# A Minibinder Against an SCP2 Sterol-Binding Domain

The surface we are looking at is a patch of helix and loop where methionine and phenylalanine side chains lie among basic residues and exposed backbone groups. It belongs to an SCP2 sterol-binding domain-containing protein from unclassified Caldilineaceae, and a 66-residue minibinder covered it with two helices.

Here is the target: MKSTTVHPVVLRLQATFQRLQEETKAMQAFGASGLVVRVRLEGHDQEILVDGRLQEVFWDPRPGRADLELHLPADLLHRILMEEASFRKSFMNGDIRSQGNVFRAMPFADLLQAARSIYQDLDARAP

And here is the starting binder: SKEEEAEEIMEEFEELFEEMGKEFDEREAELIKSGSTEELEELYEESEKDFNEKQRDFLQKMKELQ

Predicted starting complex, target first:
Amino acid sequence: MKSTTVHPVVLRLQATFQRLQEETKAMQAFGASGLVVRVRLEGHDQEILVDGRLQEVFWDPRPGRADLELHLPADLLHRILMEEASFRKSFMNGDIRSQGNVFRAMPFADLLQAARSIYQDLDARAP
Amino acid sequence: SKEEEAEEIMEEFEELFEEMGKEFDEREAELIKSGSTEELEELYEESEKDFNEKQRDFLQKMKELQ
């Protein structure tokens, strides 16, 4: 692998989470759970670590344990954020592979719900 | 039809998932309040295994419809 090109979904999420932290208290609310979630995109070296204890999102690969590790295609993540696919059903169907207790995922699901409107708003501003 | 059977199996699993989540939330809250770290870890481990078993059953039923 010679290219480190960031996947378009990840770039959009970076902008999304920047606005989320500037315009809402959703990351602070997620932080109350103390949950650490790692998201890995199938076929890519990219991972996203959403650290509730630090109230930070890390966009580079990062060692350490997470409470939940989610593995899914980047296209599925995009469709979930566009409300074209269900996060909950994707877990149930096995389209998202997970390690950790799925019932602890509610605070992360709430964080994604808060992110959806911003993520979609960025698409509406595209030319 | 196979489509109607698949929808019924999905609905049953959705209801079960919701029930499991509600029981988990209630039990977790009790154990956090009591301060029982060992029982809380047991809850996390047991509920994860239970979900995996139910999901496996669901996926097998869906596979058998094909």
């Amino acid at each position: 692998m010679k290219s480190t090109t960031v996947h378009p979904v990840v770039l959009r999420l970076q902008a999304t989470f920047q606005r989320l932290q500037e315009e809402t208290k959703a990351m602070q609310a997620f932080g109350a759970s103390g949950l650490v979630v790692r998201v890995r995109l199938e076929g890519h070296d990219q991972e996203i670590l959403v650290d509730g204890r630090l109230q930070e999102v890390f966009w580079d690969p990062r060692p350490g344990r997470a409470d939940l590790e989610l593995h899914l295609p980047a296209d599925l993540l995009h469709r979930i954020l566009m409300e074209e696919a269900s996060f909950r059903k994707s877990f149930m169907n096995g389209d998202i592979r997970s390690q950790g207790n799925v019932f602890r995922a509610m605070p992360f699901a709430d964080l994604l719900q808060a992110a959806r409107s911003i993520y979609q708003d960025l698409d509406a501003r595209a030319p | 039809s196979k489509e109607e059977e698949a929808e019924e199996i999905m609905e049953e699993f959705e209801e079960l998932f919701e029930e499991m989540g509600k029981e988990f939330d209630e039990r977790e809250a009790e154990l956090i309040k009591s301060g029982s770290t060992e029982e809380l870890e047991e809850l996390y481990e047991e509920s994860e295994k239970d979900f995996n078993e139910k999901q496996r059953d669901f996926l097998q039923k869906m596979k058998e419809l094909q």

All the structures and binding effects that follow were computed, and none was measured in a laboratory. Each variant was made from the best design so far, which I'll call the reference, and compared with it. Mutations were always in the binder.

## Along the target's loop

Let's begin with Phe24Tyr, in helix 1, where predicted affinity was compromised. Phenylalanine had rested against the target's Asn101, Phe103 and Arg104, but tyrosine kept only Phe103, and the binder shifted. Perhaps the added hydroxyl was awkward to accommodate. The starting design remained the reference.

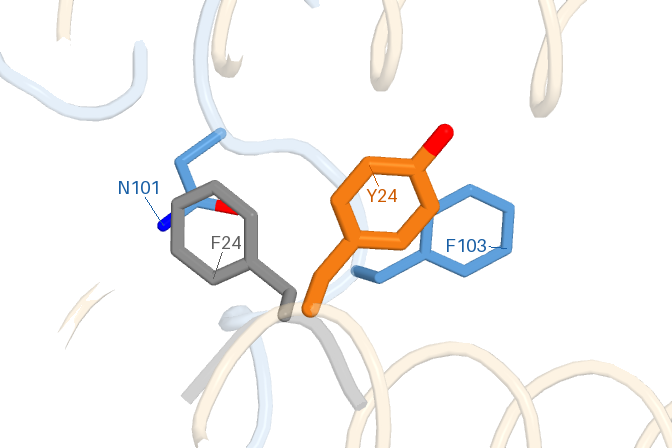
Phe24Tyr by target Asn101 and Phe103, with the old binder laid onto the new pose, the old side chain gray, the new one orange and target residues blue. The close-ups each come from a single predicted structure, whose polar contacts are dashed; the text goes by what most predictions agree on, which may be fewer bonds.

What Tyr44Leu did, basically, was boost predicted binding. In helix 2, tyrosine had made a backbone hydrogen bond to the target's Asn101 and leaned on Arg104, whereas leucine simply nestled against Asn101. Binder Phe17 also reached target Phe91, so the smaller side chain may have let the helices settle better. This became the reference.

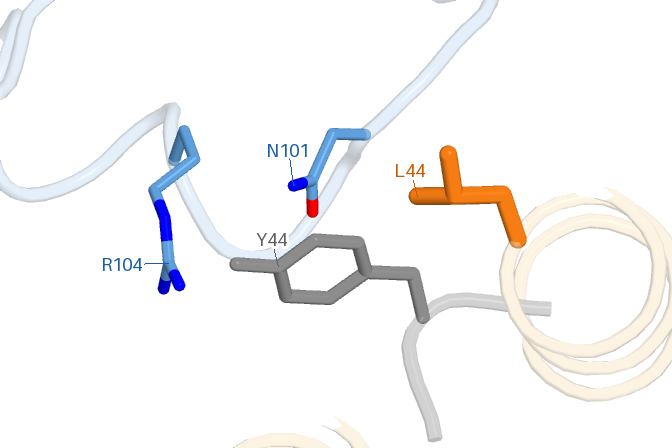
Tyr44Leu beside target Asn101 and Arg104.

Our model suggested that Phe17Tyr enhanced recognition of the target. This helix 1 ring stayed against the target's Phe91, Met92, Val102 and Phe103 and added a hydrogen bond to the Val102 backbone. The hydroxyl apparently found a partner without sacrificing packing, and Tyr17 was carried forward.

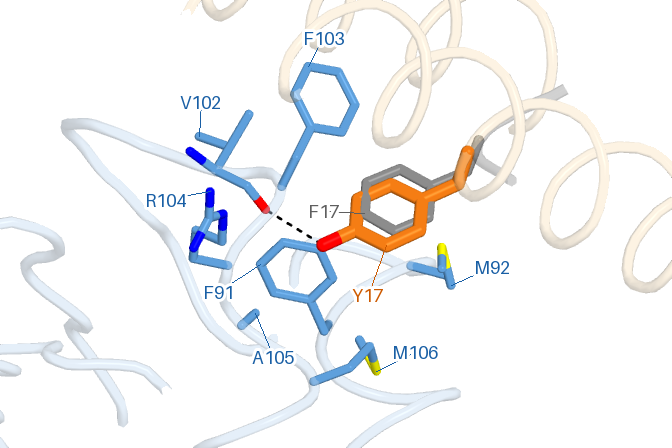
Phe17Tyr among target Phe91, Met92, Val102 and Phe103.

## Around the target's Met92

For Met10Phe, the binding outlook was likely neutral. Either side chain lay against the target's Lys89 and Met92, so a ring seemed to add little this early in helix 1. Methionine stayed.

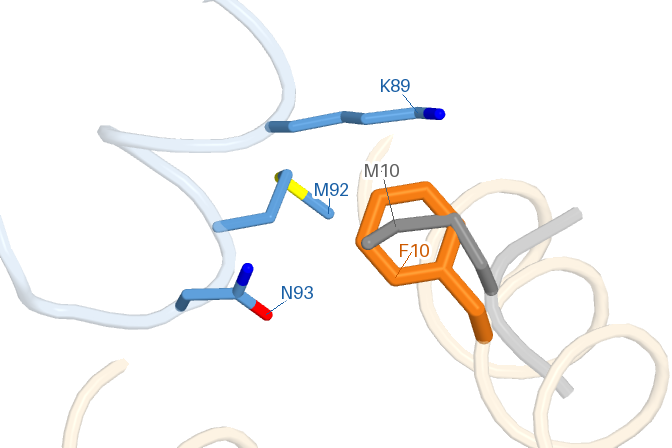
Met10Phe beside target Lys89 and Met92.

Under the Phe13Leu variant, interaction was predicted to be strongly disfavoured. Phenylalanine, a turn further along, had covered the target's Met92, and with leucine the binder could not be placed reliably. Hydrophobicity alone was apparently not enough.

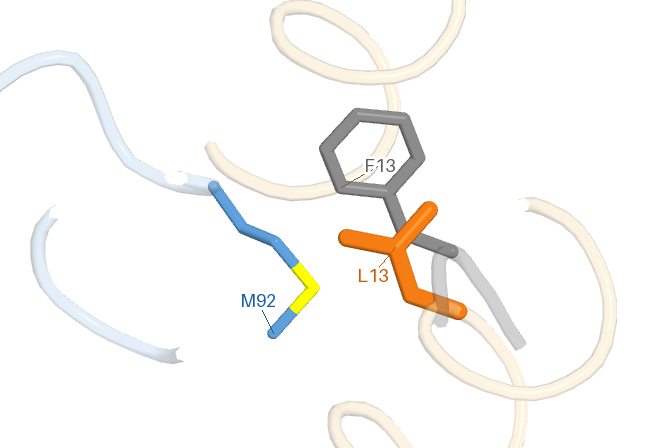
Phe13Leu next to target Met92.

Predicted affinity for Gln55Asp + Leu59His, both in helix 2, was severely compromised. Glutamine had hydrogen-bonded to the backbone of the target's Phe91 and Met92, while leucine touched Asn93. No dependable binding arrangement remained. Aspartate is shorter than glutamine and lacks its amide donor, but we cannot divide the blame between the mutations.

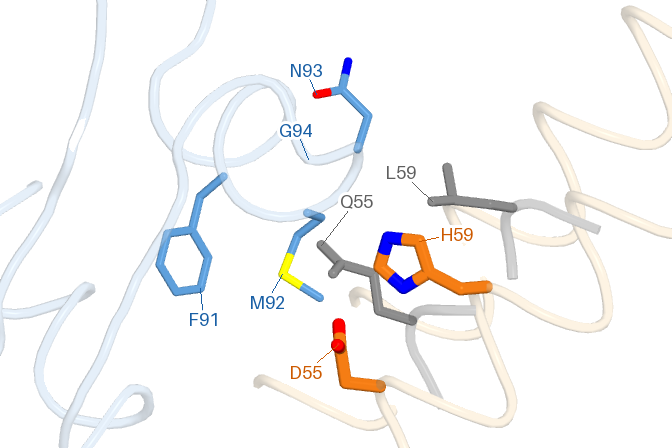
Gln55Asp + Leu59His near target Phe91, Met92 and Asn93.

What Phe13Val did was sharply reduce predicted binding. The ring that had met the target's Met92 was gone, and the complex became uncertain. Valine is short and branched, and probably could not reproduce that fit.

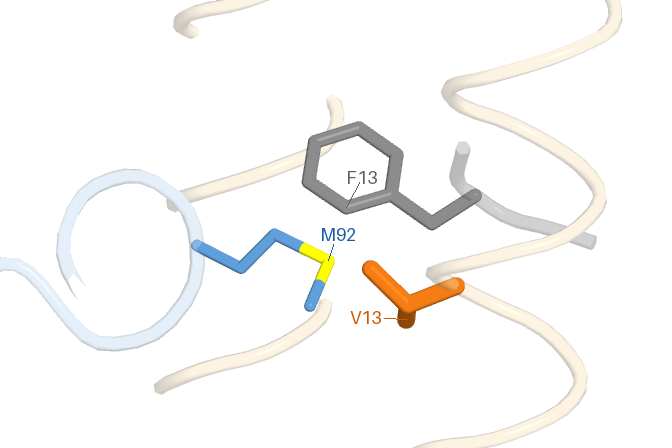
Phe13Val next to target Met92.

Our model suggested that Met10Thr + Gly21Ile greatly hindered recognition. Threonine made no lasting contact where methionine had reached the target's Lys89 and Met92. Further along helix 1, isoleucine pressed on target Phe103, which glycine had only grazed, and binder Tyr17 lost its packing against Val102. Lost coverage, new crowding or both could have been responsible.

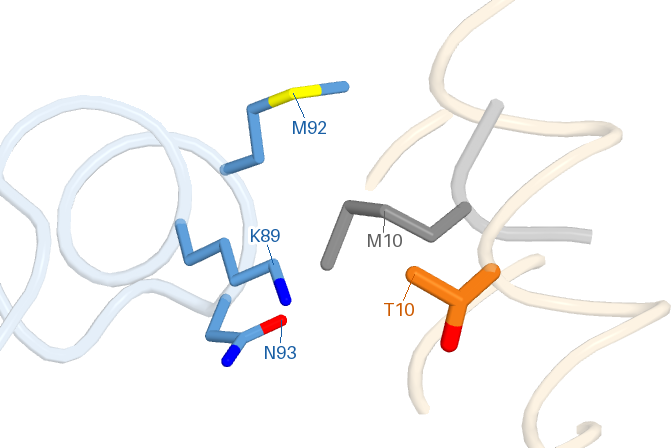
Met10Thr near target Lys89 and Met92.

For Glu14Tyr + Ser47Gly, the binding outlook was likely positive. In helix 1, glutamate had formed a salt bridge with the target's Arg88 and touched Met92; tyrosine spread across Arg88, Met92 and Met106. In helix 2, serine had contacted target Phe103, while glycine only brushed Val102 and Phe103.

Elsewhere, binder Tyr17 gained a hydrogen bond to the Phe103 backbone and binder Glu7 paired with target Lys89, although other salt bridges to Arg88 and Arg104 disappeared. Broader packing and extra room near the loop may both have helped, but neither mutation was tested alone. Both entered the reference.

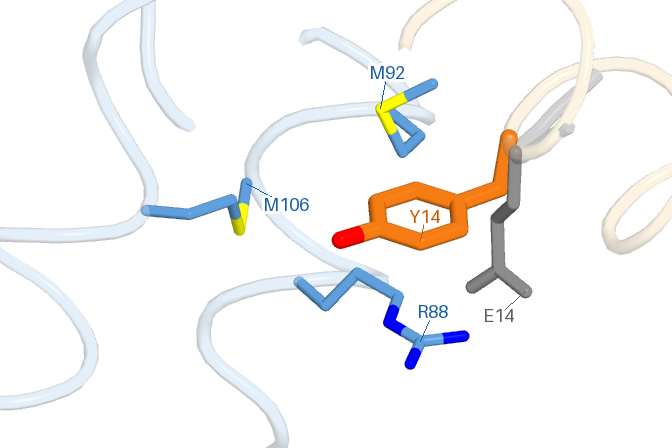
Glu14Tyr against target Arg88, Met92 and Met106.

## Around the target's Val102 and Phe103

With Tyr17Leu, the modelled interaction was heavily disfavoured. Tyrosine had contacted the target's Phe91, Met92, Val102, Phe103 and Met106 while hydrogen-bonding to the loop backbone. Leucine reached only Phe103, presumably because it had neither the ring's extent nor its polar tip.

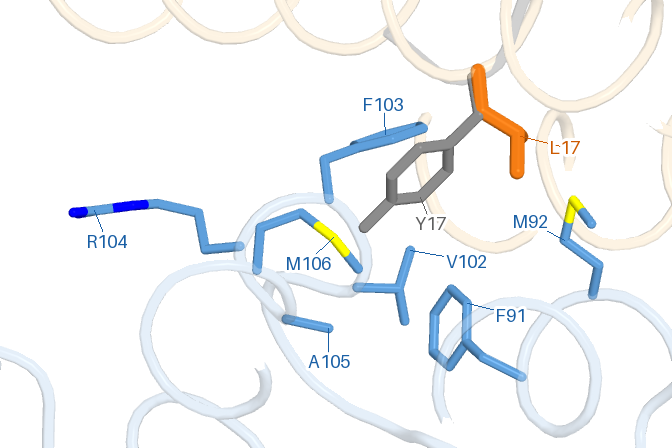
Tyr17Leu among target Phe91, Met92, Val102, Phe103 and Met106.

Computed affinity for Tyr17Pro + Gly21Tyr fell steeply. Tyrosine's network at position 17 and glycine's light touch on target Phe103 gave way to a complex with no trustworthy geometry. Proline tends to disrupt helices, and a ring at position 21 might have crowded the loop, but their effects were not separated.

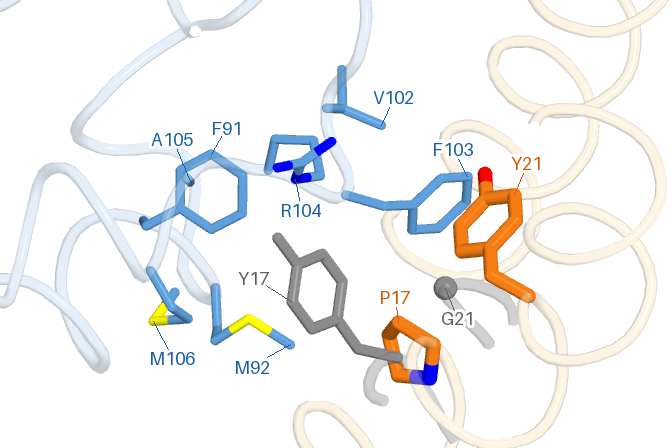
Tyr17Pro + Gly21Tyr laid onto the earlier design's pose, near target Met92, Val102 and Phe103.

What Glu48Ala did, basically, was leave predicted binding as it was. In helix 2, glutamate had touched the target's Gln99 and hydrogen-bonded to the Gly100 backbone, while alanine scarcely reached Val102. Those contacts may have been worth little, or a new salt bridge from binder Asp25 to target Arg104 compensated. The reference kept glutamate.

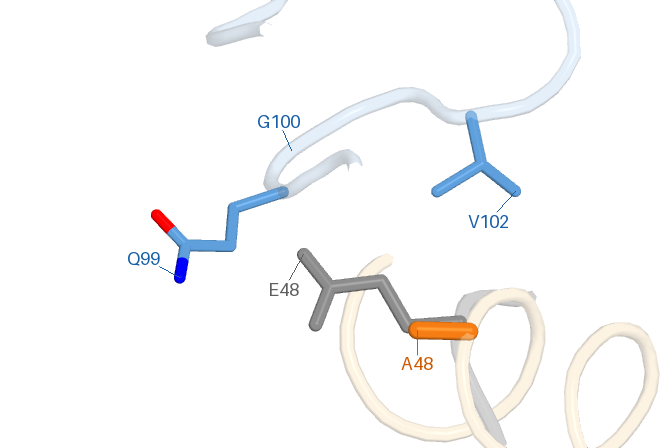
Glu48Ala beside target Gln99, Gly100 and Val102.

Our model suggested that Phe51Asp badly hindered recognition. This helix 2 ring had sat against the target's Phe91, Val102 and Phe103, and with aspartate no convincing placement emerged. Burying a charge among those nonpolar groups was probably costly.

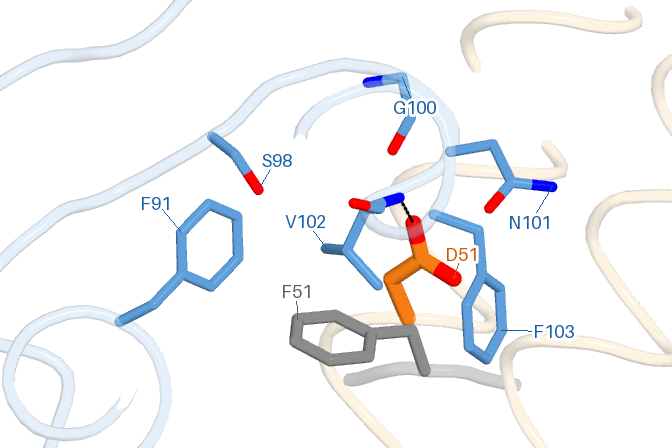
Phe51Asp near target Phe91, Val102 and Phe103.

For Phe51Asn, the predicted outlook was strongly negative. Asparagine still touched the target's Val102 and Phe103 but lost Phe91, and binder Tyr17 lost its hydrogen bond to Val102. Since asparagine is neutral, the pair of results suggested a need for nonpolar bulk, beyond merely avoiding charge.

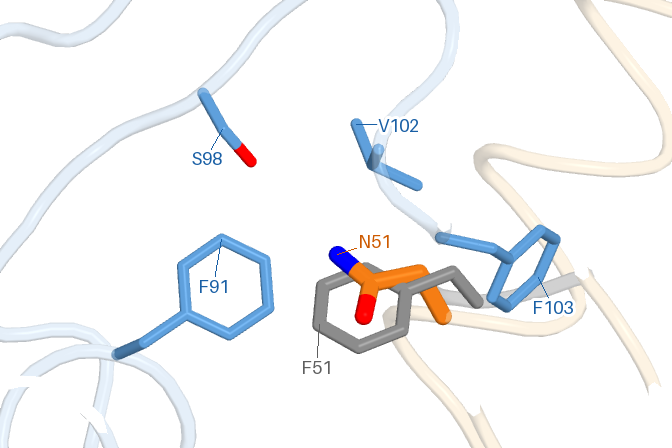
Phe51Asn near target Phe91, Val102 and Phe103.

## The target's helix from Arg88 to Asn93

Under the Phe13Tyr variant, interaction was expected to be strongly disfavoured. Phenylalanine had lain on the target's Met92, yet even with the ring preserved, the binder had no reliable position. The contacts did not explain why a hydroxyl cost so much.

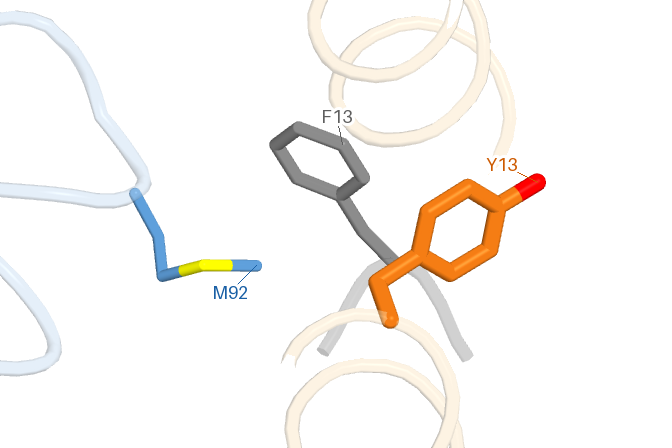
Phe13Tyr next to target Met92.

Predicted affinity for Phe58His was essentially unaltered. Late in helix 2, phenylalanine had only skimmed the target's Met92 and Asn93. Histidine hydrogen-bonded to Asn93, but at the rim such a bond may merely replace one with water. It was not kept.

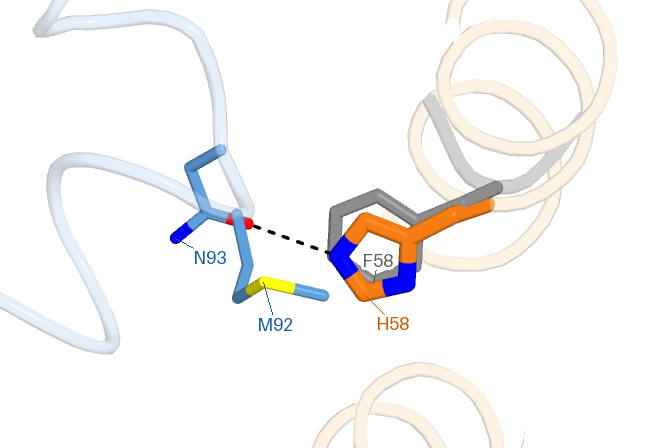
Phe58His beside target Met92 and Asn93.

What Gln55Glu did was greatly reduce modelled binding. Glutamine's hydrogen bonds to the backbone of target Phe91 and Met92 were replaced by contact with Met92 and a bond to the Gly94 backbone. Glutamate is nearly the same size but cannot donate to backbone carbonyls, which pointed to the amide as the important feature.

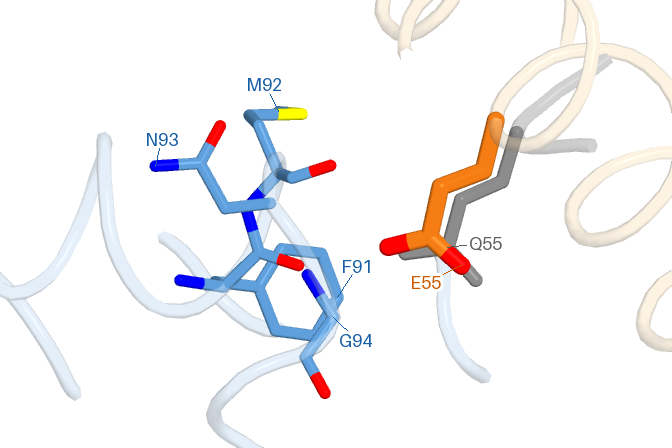
Gln55Glu near target Phe91, Met92 and Gly94.

Our model suggested that Tyr17Gln severely hindered recognition. Of tyrosine's broad contacts, only the target's Met92 remained, and the hydrogen bonds to the loop vanished. A polar group was apparently insufficient without a ring to fill the space and position it.

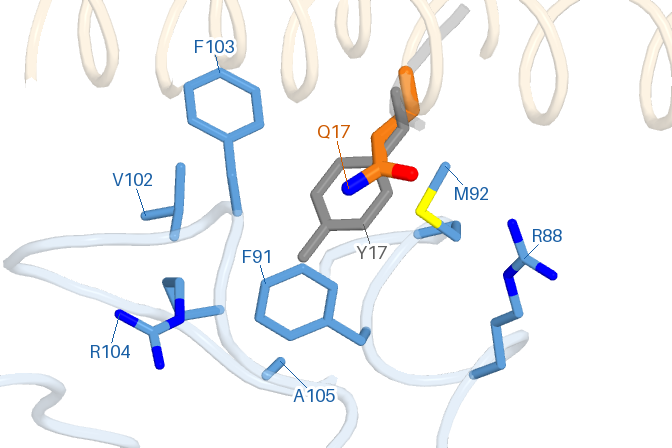
Tyr17Gln among target Phe91, Met92, Val102 and Phe103.

For Phe58Tyr, the binding outlook was likely neutral. Tyrosine turned a glancing contact with the target's Asn93 into packing and a hydrogen bond, while binder Met10 lost touch with target Met92. As with histidine, bonding at this edge seemed to bring no net gain, and the reference stood.

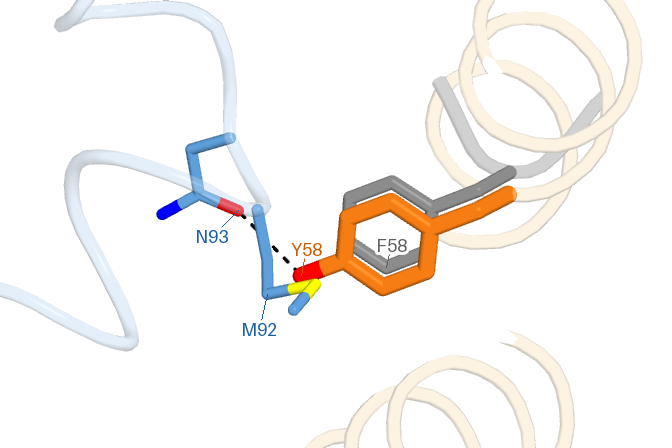
Phe58Tyr beside target Met92 and Asn93.

## The whole interface

The best design carried Glu14Tyr + Phe17Tyr + Tyr44Leu + Ser47Gly. Its predicted binding was far better than that of the starting design, and its interface was modelled with confidence.

Here is its sequence: SKEEEAEEIMEEFYELYEEMGKEFDEREAELIKSGSTEELEELLEEGEKDFNEKQRDFLQKMKELQ

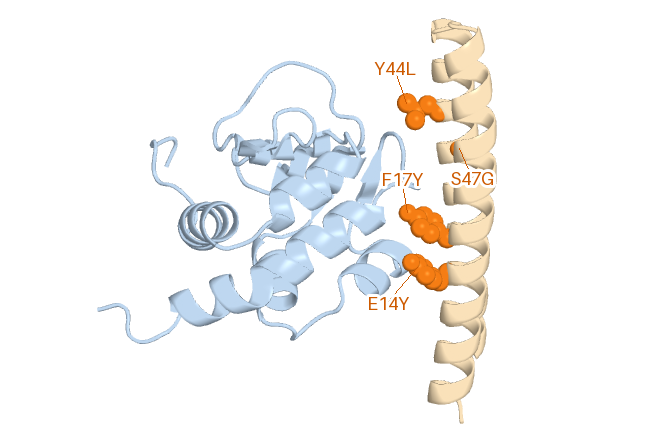
The final complex, with the target pale blue, the binder pale orange and side chains that differ from the start as orange spheres.

So what did this target want? The predictions favoured aromatic packing over its Phe91, Met92, Val102 and Phe103, together with hydrogen bonds to its backbone. On the binder, that meant tyrosine at 17 for both packing and bonding, phenylalanine at 13 and 51, and glutamine's amide at 55. Around that core, they favoured phenylalanine over tyrosine at 24, leucine over tyrosine at 44, and Tyr14 together with Gly47. Positions 48 and 58 tolerated the changes tried, and position 10 accepted another large hydrophobic residue.

The predictions argued against replacing the rings at 13, 17 or 51 with smaller side chains, and against acids at 51 or 55. They also showed why each site needs its own reasoning: the same change from phenylalanine to tyrosine improved predicted binding at 17, made little difference at 58, weakened it at 24 and greatly weakened it at 13.